# Fitting a minibinder to a UPF0033 domain protein

A tryptophan stands out in this site on the target, a UPF0033 domain-containing protein from Alphaproteobacteria. Beside its broad indole ring lie a proline and a leucine, with arginines scattered around them.

Target sequence: MNTVHVVDARGMRCPWPALRAAKAMRAHNEVLILADDPIAPGELEALASRRGWQYMTVDDSRGPAFMLVSGQIPQ

Starting minibinder, 83 residues: SAERRRLARRYRRMAESGSSRNARKLGRVLLYAILLIPDLDDAKFFASLTIRRAASYRSAADLSDWLNSVERQFRIEFPAFFQ

Co-folded model of the target and the binder:
């Protein structure tokens, strides 16, 4: 289960993209979030900081995209 | 858990007795988060983001519209609860 999981949160207003990301990270250790609410990058970075995950922006043809990476393997 | 029940009671009081319509709407949204989001840490994080964003609005109408949108999304995400 080390494949990148994609969460498509485009069109969702905060705080929903961050909730969707948190849920996905319980099952996956690498998650790519697509989100276009201008507040979402700050909320995703805050989530990662609180949980000890890596946060990075990434290029993606679908629009603003963010990677979260944890060190734990989901069961 | 005791903490989930304590938070639910706090937000229920806000939803019922908040000083303004927006305060009551915020209380209701926070209550839904505590009752419906399965993981308590996720629920508390959602609640904290919601409170922070609510405080950033300058317009009561904009805050109301946003709170309505959050509640509407809860109804989409947890339809059985709202039947």
């Amino acid at each position: 289960m080390n494949t990148v999981h994609v969460v498509d949160a485009r069109g969702m207003r905060c705080p929903w993209p961050a909730l969707r990301a948190a849920k996905a990270m319980r099952a996956h250790n690498e998650v790519l979030i697509l989100a276009d609410d201008p507040i979402a990058p700050g909320e995703l970075e805050a989530l990662a900081s609180r949980r000890g995950w890596q946060y990075m922006t990434v290029d993606d043809s679908r629009g603003p995209a963010f990677m979260l990476v944890s060190g734990q393997i989901p069961q | 858990s005791a903490e989930r029940r304590r938070l639910a009671r706090r937000y229920r009081r806000m939803a019922e007795s908040g000083s303004s319509r927006n305060a009551r709407k915020l209380g209701r949204v926070l209550l839904y988060a505590i009752l419906l989001i399965p993981d308590l840490d996720d629920a508390k994080f959602f609640a904290s983001l919601t409170i922070r964003r609510a405080a950033s609005y300058r317009s009561a109408a904009d805050l109301s519209d946003w709170l309505n949108s959050v509640e509407r999304q809860f109804r989409i995400e947890f339809p059985a609860f709202f039947q």

That tryptophan, target W16, faces the binder's helix 4, while binder helix 3 runs across target P15, L19 and L47. Each round mutates the best design so far. Every structure, gain and loss described here is a computational estimate rather than a measurement.

## Round 1: E77W

Q: What does E77W, in binder helix 4, do?

A: The design ranks worse. E77 lies against target W16 and forms a salt bridge with target R20. Tryptophan touches both but has no charge, so its packing probably fails to repay the lost bridge.

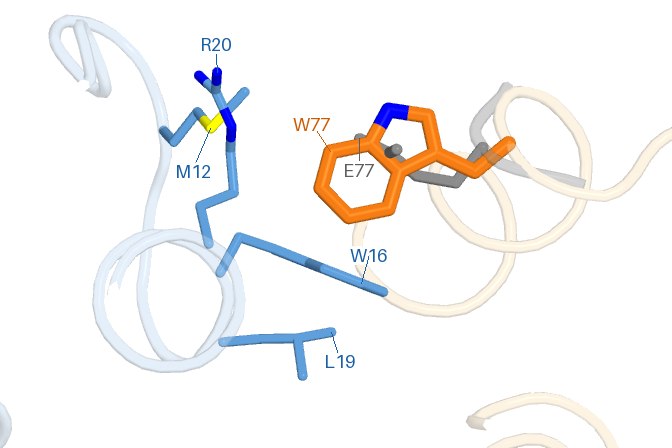
E77W near target W16 and R20, with the old side chain gray, the new one orange and target residues blue. Throughout, dashed lines are the polar contacts of just the one model drawn; the text goes by what most predictions agree on, which may be fewer bonds.

## Round 2: S69Y

Q: How does S69Y fare on the same helix?

A: It ranks better and is kept. Serine only grazes target R13, whereas tyrosine hydrogen-bonds to that residue's backbone and rests against target R13 and W16. The longer reach seems to outweigh a lost salt bridge between binder R53 and target D37.

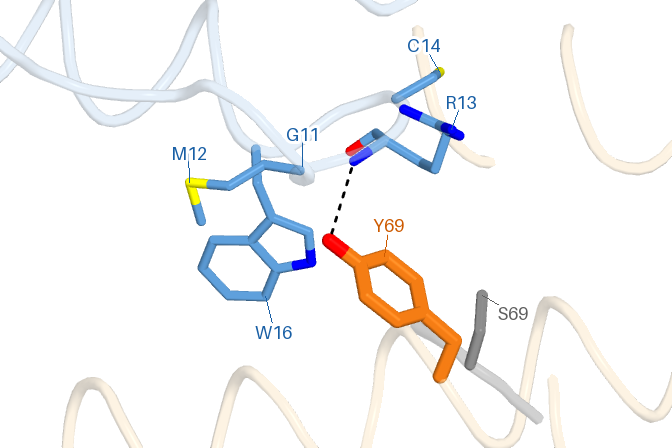
S69Y beside target R13 and W16.

## Round 3: D42E, F46Y, L49P

Q: What happens when helix 3 takes D42E, F46Y and L49P?

A: The result is a far poorer predicted binder, with no reliable placement on the target. Previously, D42 pairs with target R26 and R51, while F46 and L49 cover target P15. Proline may disrupt the helix, though no mutation is tested separately.

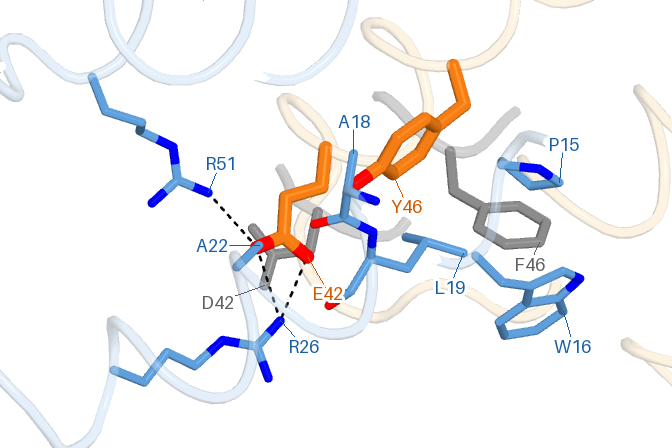
F46Y and D42E with target P15, W16, L19, R26 and R51.

## Round 4: D42N, F45D, F46L

Q: And with D42N, F45D and F46L instead?

A: This set ranks worse. N42 hydrogen-bonds to target R51 but gives up the salt bridges, and L46 misses target W16, which phenylalanine reaches. D45 gains salt bridges with target R50 and R51, apparently too little compensation.

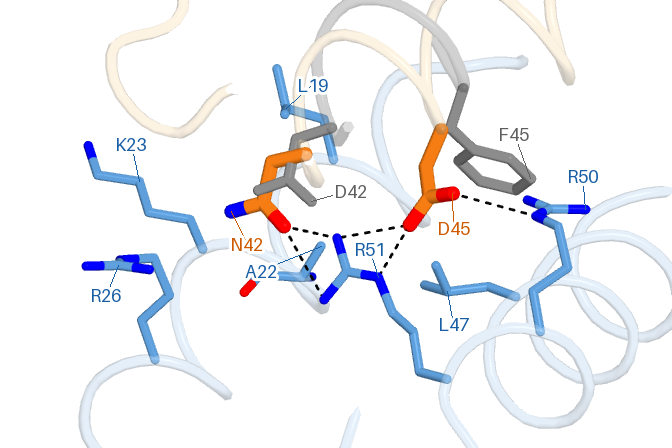
D42N and F45D facing target R26, L47, R50 and R51.

## Round 5: F45S, L49F, V70M

Q: Where do F45S, L49F and V70M leave the design?

A: It becomes a poorer predicted binder. S45 trades packing against target L47 and R50 for a hydrogen bond to the latter, and binder D39 loses target R26. These losses may outweigh F49's added reach to target C14 and I39. M70 keeps valine's partners.

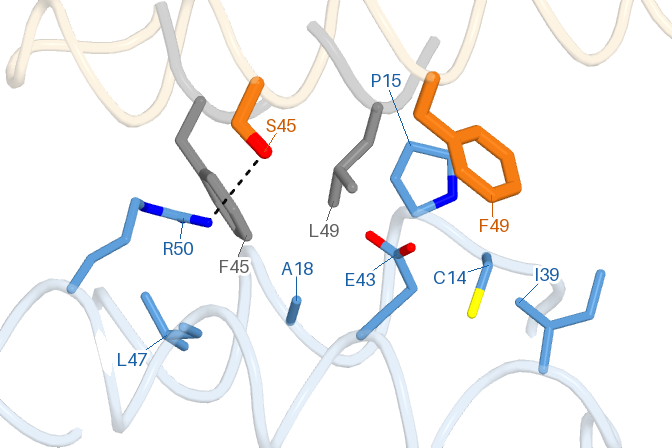
L49F and F45S among target P15, I39, L47 and R50.

## Round 6: L49F, Y69Q, E77Q

Q: What if L49F comes with Y69Q and E77Q?

A: The variant ranks far worse. No trustworthy complex emerges, so its contacts are unknown. Removing the ring that meets target R13 and W16, along with the charge facing target R20, plausibly contributes.

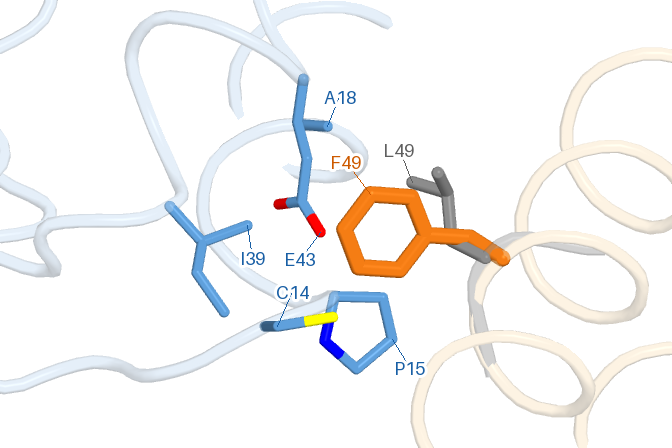
L49F, laid onto the earlier design's pose, near target P15, I39 and E43.

## Round 7: L49K

Q: Does L49K alone help or hurt?

A: It ranks far worse, and the binder's position becomes uncertain. L49 sits against target P15 and E43. Lysine might seem a natural partner for that glutamate, but a charge probably suits the nonpolar proline surface poorly.

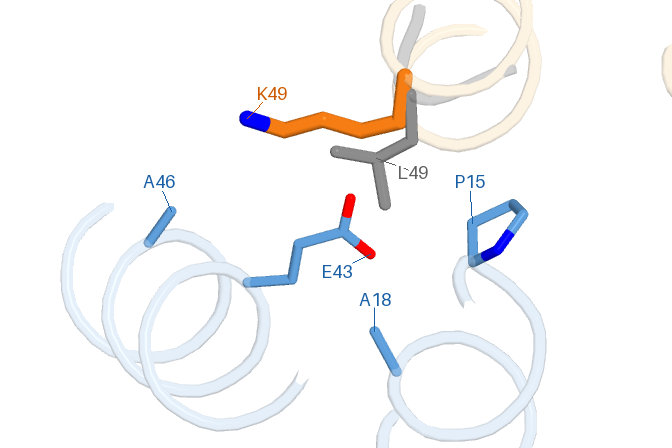
L49K near target P15, A18 and E43.

## Round 8: Y69E

Q: How does Y69E change the ranking?

A: The design ranks far worse. Glutamate forms a salt bridge with target R13, and binder R53 regains target D37, but tyrosine's backbone hydrogen bond and its packing against target R13 and W16 disappear. The ring's fit appears to matter more than opposite charge.

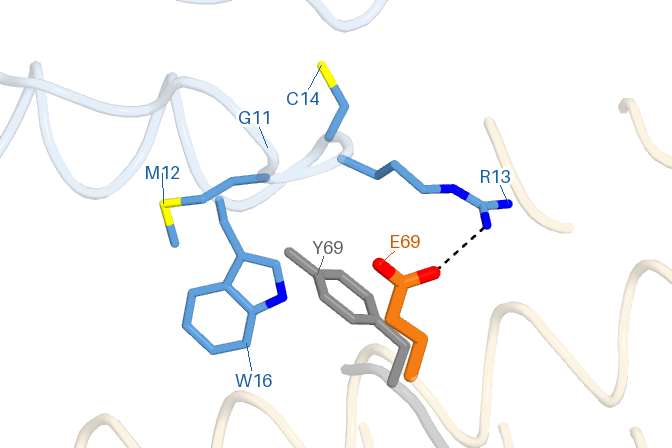
Y69E alongside target R13, C14 and W16.

## Round 9: T50W

Q: What comes of T50W in helix 3?

A: A far poorer predicted binder results. Tryptophan presses on target P15, which threonine only brushes. Meanwhile binder F46 exchanges target W16 for A18 and A22, and binder R53 leaves target I39, suggesting that the bulk displaces its neighbours.

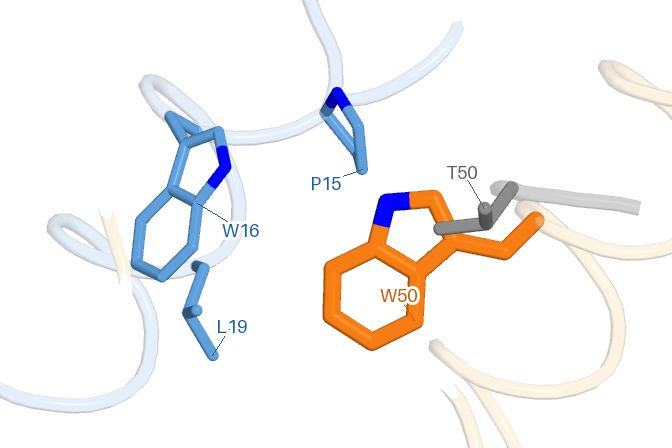
T50W with target P15, W16 and L19.

## Round 10: V70F

Q: What about V70F in helix 4?

A: It ranks far worse. Phenylalanine meets target P15 and W16, as valine does, but binder Y69, Q73 and R53 lose target W16, M12 and C14, respectively. The ring probably crowds the interface, despite a new hydrogen bond from binder D41's backbone to target R50.

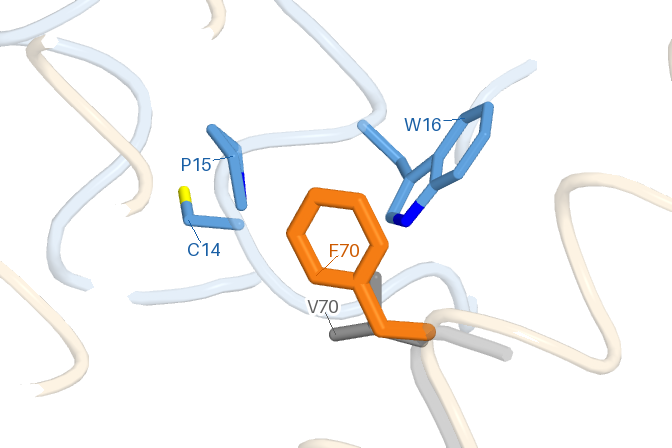
V70F beside target C14, P15 and W16.

## Round 11: V70I

Q: How does V70I, just one carbon larger, compare with the best design so far?

A: It ranks worse. Isoleucine keeps target P15 but loses W16, and binder Q73 again parts from target M12. There seems to be little spare room here.

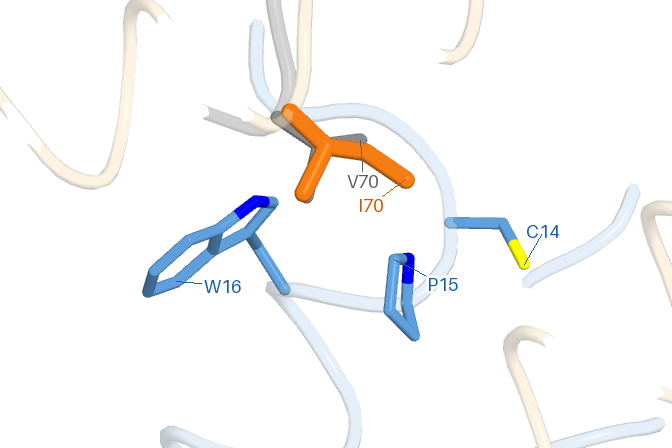
V70I next to target C14, P15 and W16.

## Round 12: D42Y, F45V, E77L

Q: What follows from combining D42Y, F45V and E77L?

A: They make a far poorer predicted binder that cannot be placed with confidence. The acids facing target R20, R26 and R51 are gone, and the side chain over target L47 shrinks. Any of these changes could matter.

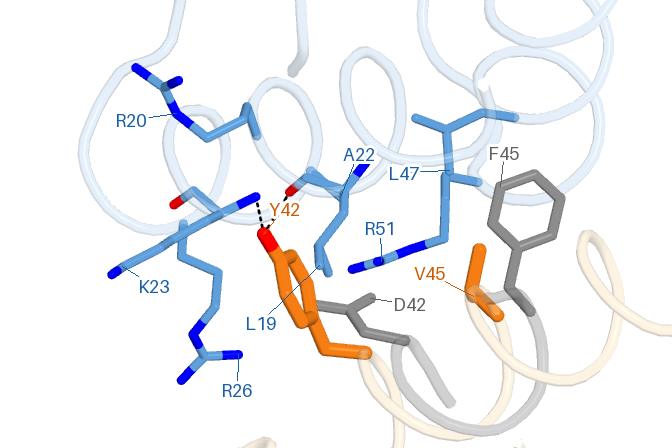
D42Y and F45V near target R26, L47 and R51.

## Round 13: D65E, Q73R

Q: How do D65E and Q73R, both in helix 4, perform?

A: The pair ranks better and is carried forward. D65 has no lasting target contact, but the longer glutamate reaches a salt bridge with target R13. R73 preserves glutamine's packing against target M12 and W16, although it nears the like charge of target R20. The bridge is a plausible cause, but neither mutation is isolated.

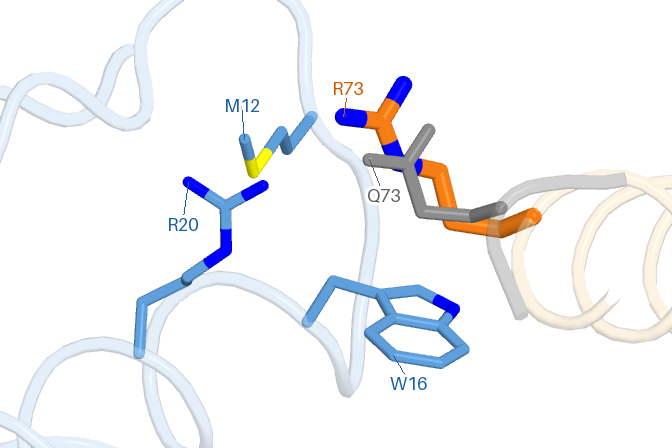
Q73R with target M12, W16 and R20.

## Round 14: P38E, R53K, W66Y

Q: What is the effect of P38E, R53K and W66Y?

A: Together they give a better predicted binder, and all three stay. Loop position 38 still has no steady partner, K53 retains target C14 and I39, and Y66 keeps tryptophan's packing and backbone hydrogen bond at target C14. Binder Y57 gains a hydrogen bond to target R13, which may help, while binder V70 loses its packing against target W16.

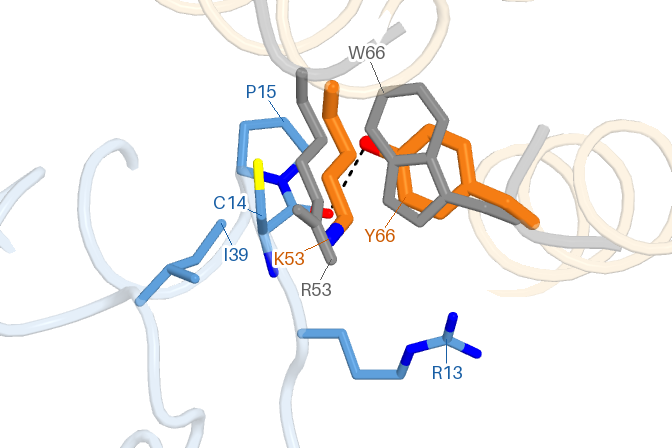
W66Y and R53K around target R13, C14 and I39.

## Round 15: I37V, F81L

Q: Do the loop mutations I37V and F81L matter?

A: The design ranks worse. V37 still touches target L19, and position 81 has no stable contact before or after. Binder F45 even gains target A46, and binder E77 recovers its salt bridge with target R20, so the contacts leave this result unexplained.

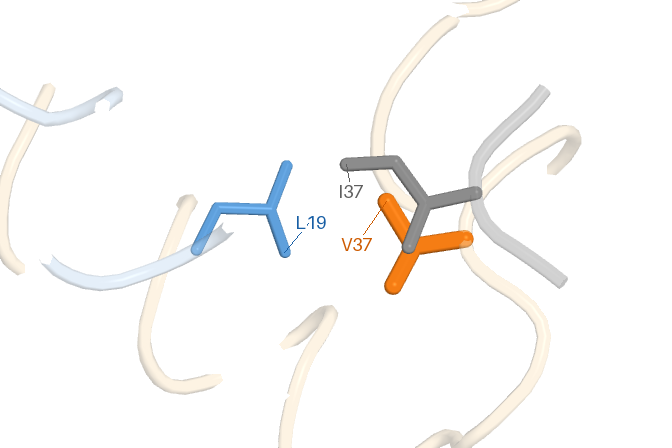
I37V beside target L19.

## Round 16: S48D, V70I, F74N

Q: Where does a variant with S48D, V70I and F74N land?

A: It ranks far worse. D48 loses serine's faint contact with target R50, and position 70 only skims the target either way. N74 scarcely reaches target W16, which F74 covers. Losing that ring may be costly even though binder F78 moves in, but V70I also ranks worse alone in round 11.

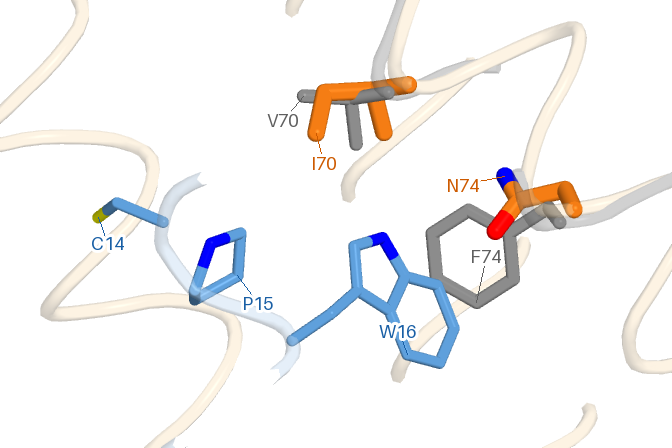
V70I and F74N by target P15 and W16.

## Round 17: L49Y

Q: How does helix 3 take L49Y?

A: This is a far poorer predicted binder. Tyrosine keeps target P15 and E43 and adds C14, but binder K53 loses target C14 and I39, and binder Y57 loses target R13. The ring seems to gain its contact at its neighbours' expense.

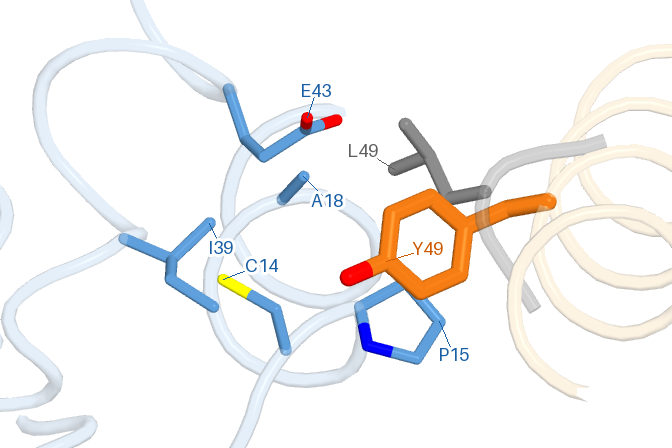
L49Y among target C14, P15, I39 and E43.

## Round 18: F45L

Q: What does F45L do, one helical turn away?

A: It ranks better and joins the best design so far. Phenylalanine lies against target L47 and R50, whereas leucine meets target L47 and A18. Its branched side chain may nestle more easily between these nonpolar residues.

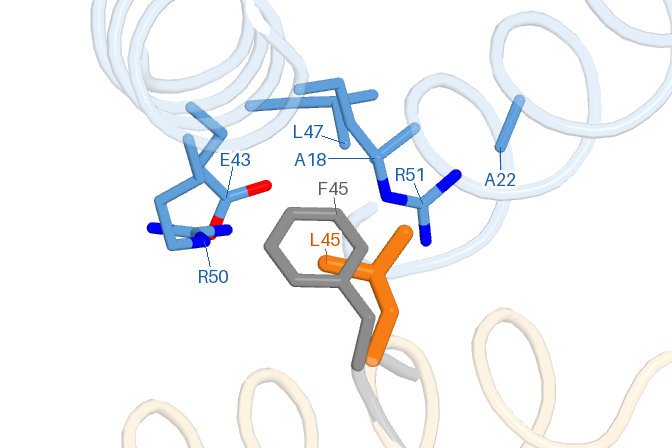
F45L with target A18, L47 and R50.

## Round 19: I37M, D39R, K53R

Q: How do I37M, D39R and K53R fare together?

A: They rank worse. M37 adds target W16 to its contact with L19, but R39 replaces a salt bridge to target R26 with like charge, and R53 brings positive charge near target R13. Binder D42 also loses its bridge to target R51. Repulsion is a likely contributor.

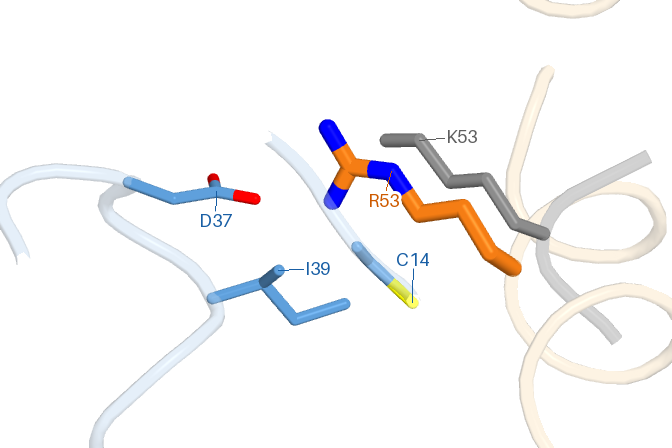
K53R near target C14, D37 and I39.

## The final design and what this target wants

The overall best comes from round 18 and carries P38E, F45L, R53K, D65E, W66Y, S69Y and Q73R. It ranks far better than the start, and its interface is predicted with confidence.

Final sequence: SAERRRLARRYRRMAESGSSRNARKLGRVLLYAILLIEDLDDAKLFASLTIRKAASYRSAADLSEYLNYVERRFRIEFPAFFQ

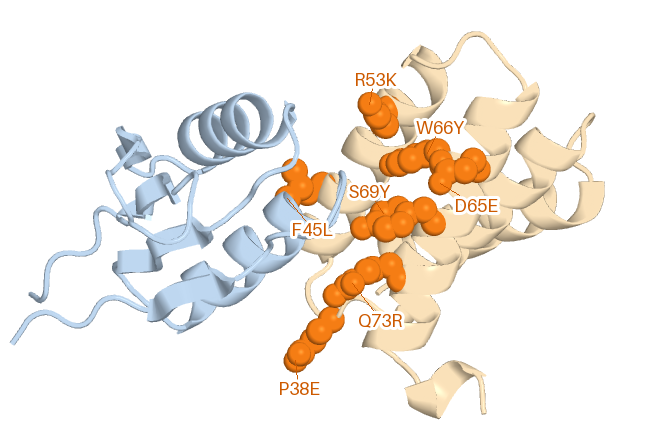
The final complex, with the target pale blue, the binder pale orange and side chains that differ from the start as orange spheres.

The predictions favor a closely fitted nonpolar centre. Binder F46 spans target P15, W16 and L19, and F74 adds a second ring against that tryptophan, joined by binder R73 and E77. Leucine is the preferred residue among those tried at binder positions 45 and 49, over target L47 and P15, respectively.

Along the target's R13 and C14, they favor tyrosines that both pack and hydrogen-bond to the backbone. Binder Y69 has the clearest support, from single mutations, while Y66 arrives in a group. At the rim, the favored design sets acids against arginines: binder D39 and D42 at target R26, D42 also at target R51, and E65 at target R13.

The predictions argue against extra bulk at binder positions 50 and 70, lysine or tyrosine at 49, glutamate in place of Y69, and combinations that strip the acids from 39 or 42. An added contact is often a poor trade when it costs neighbouring residues theirs.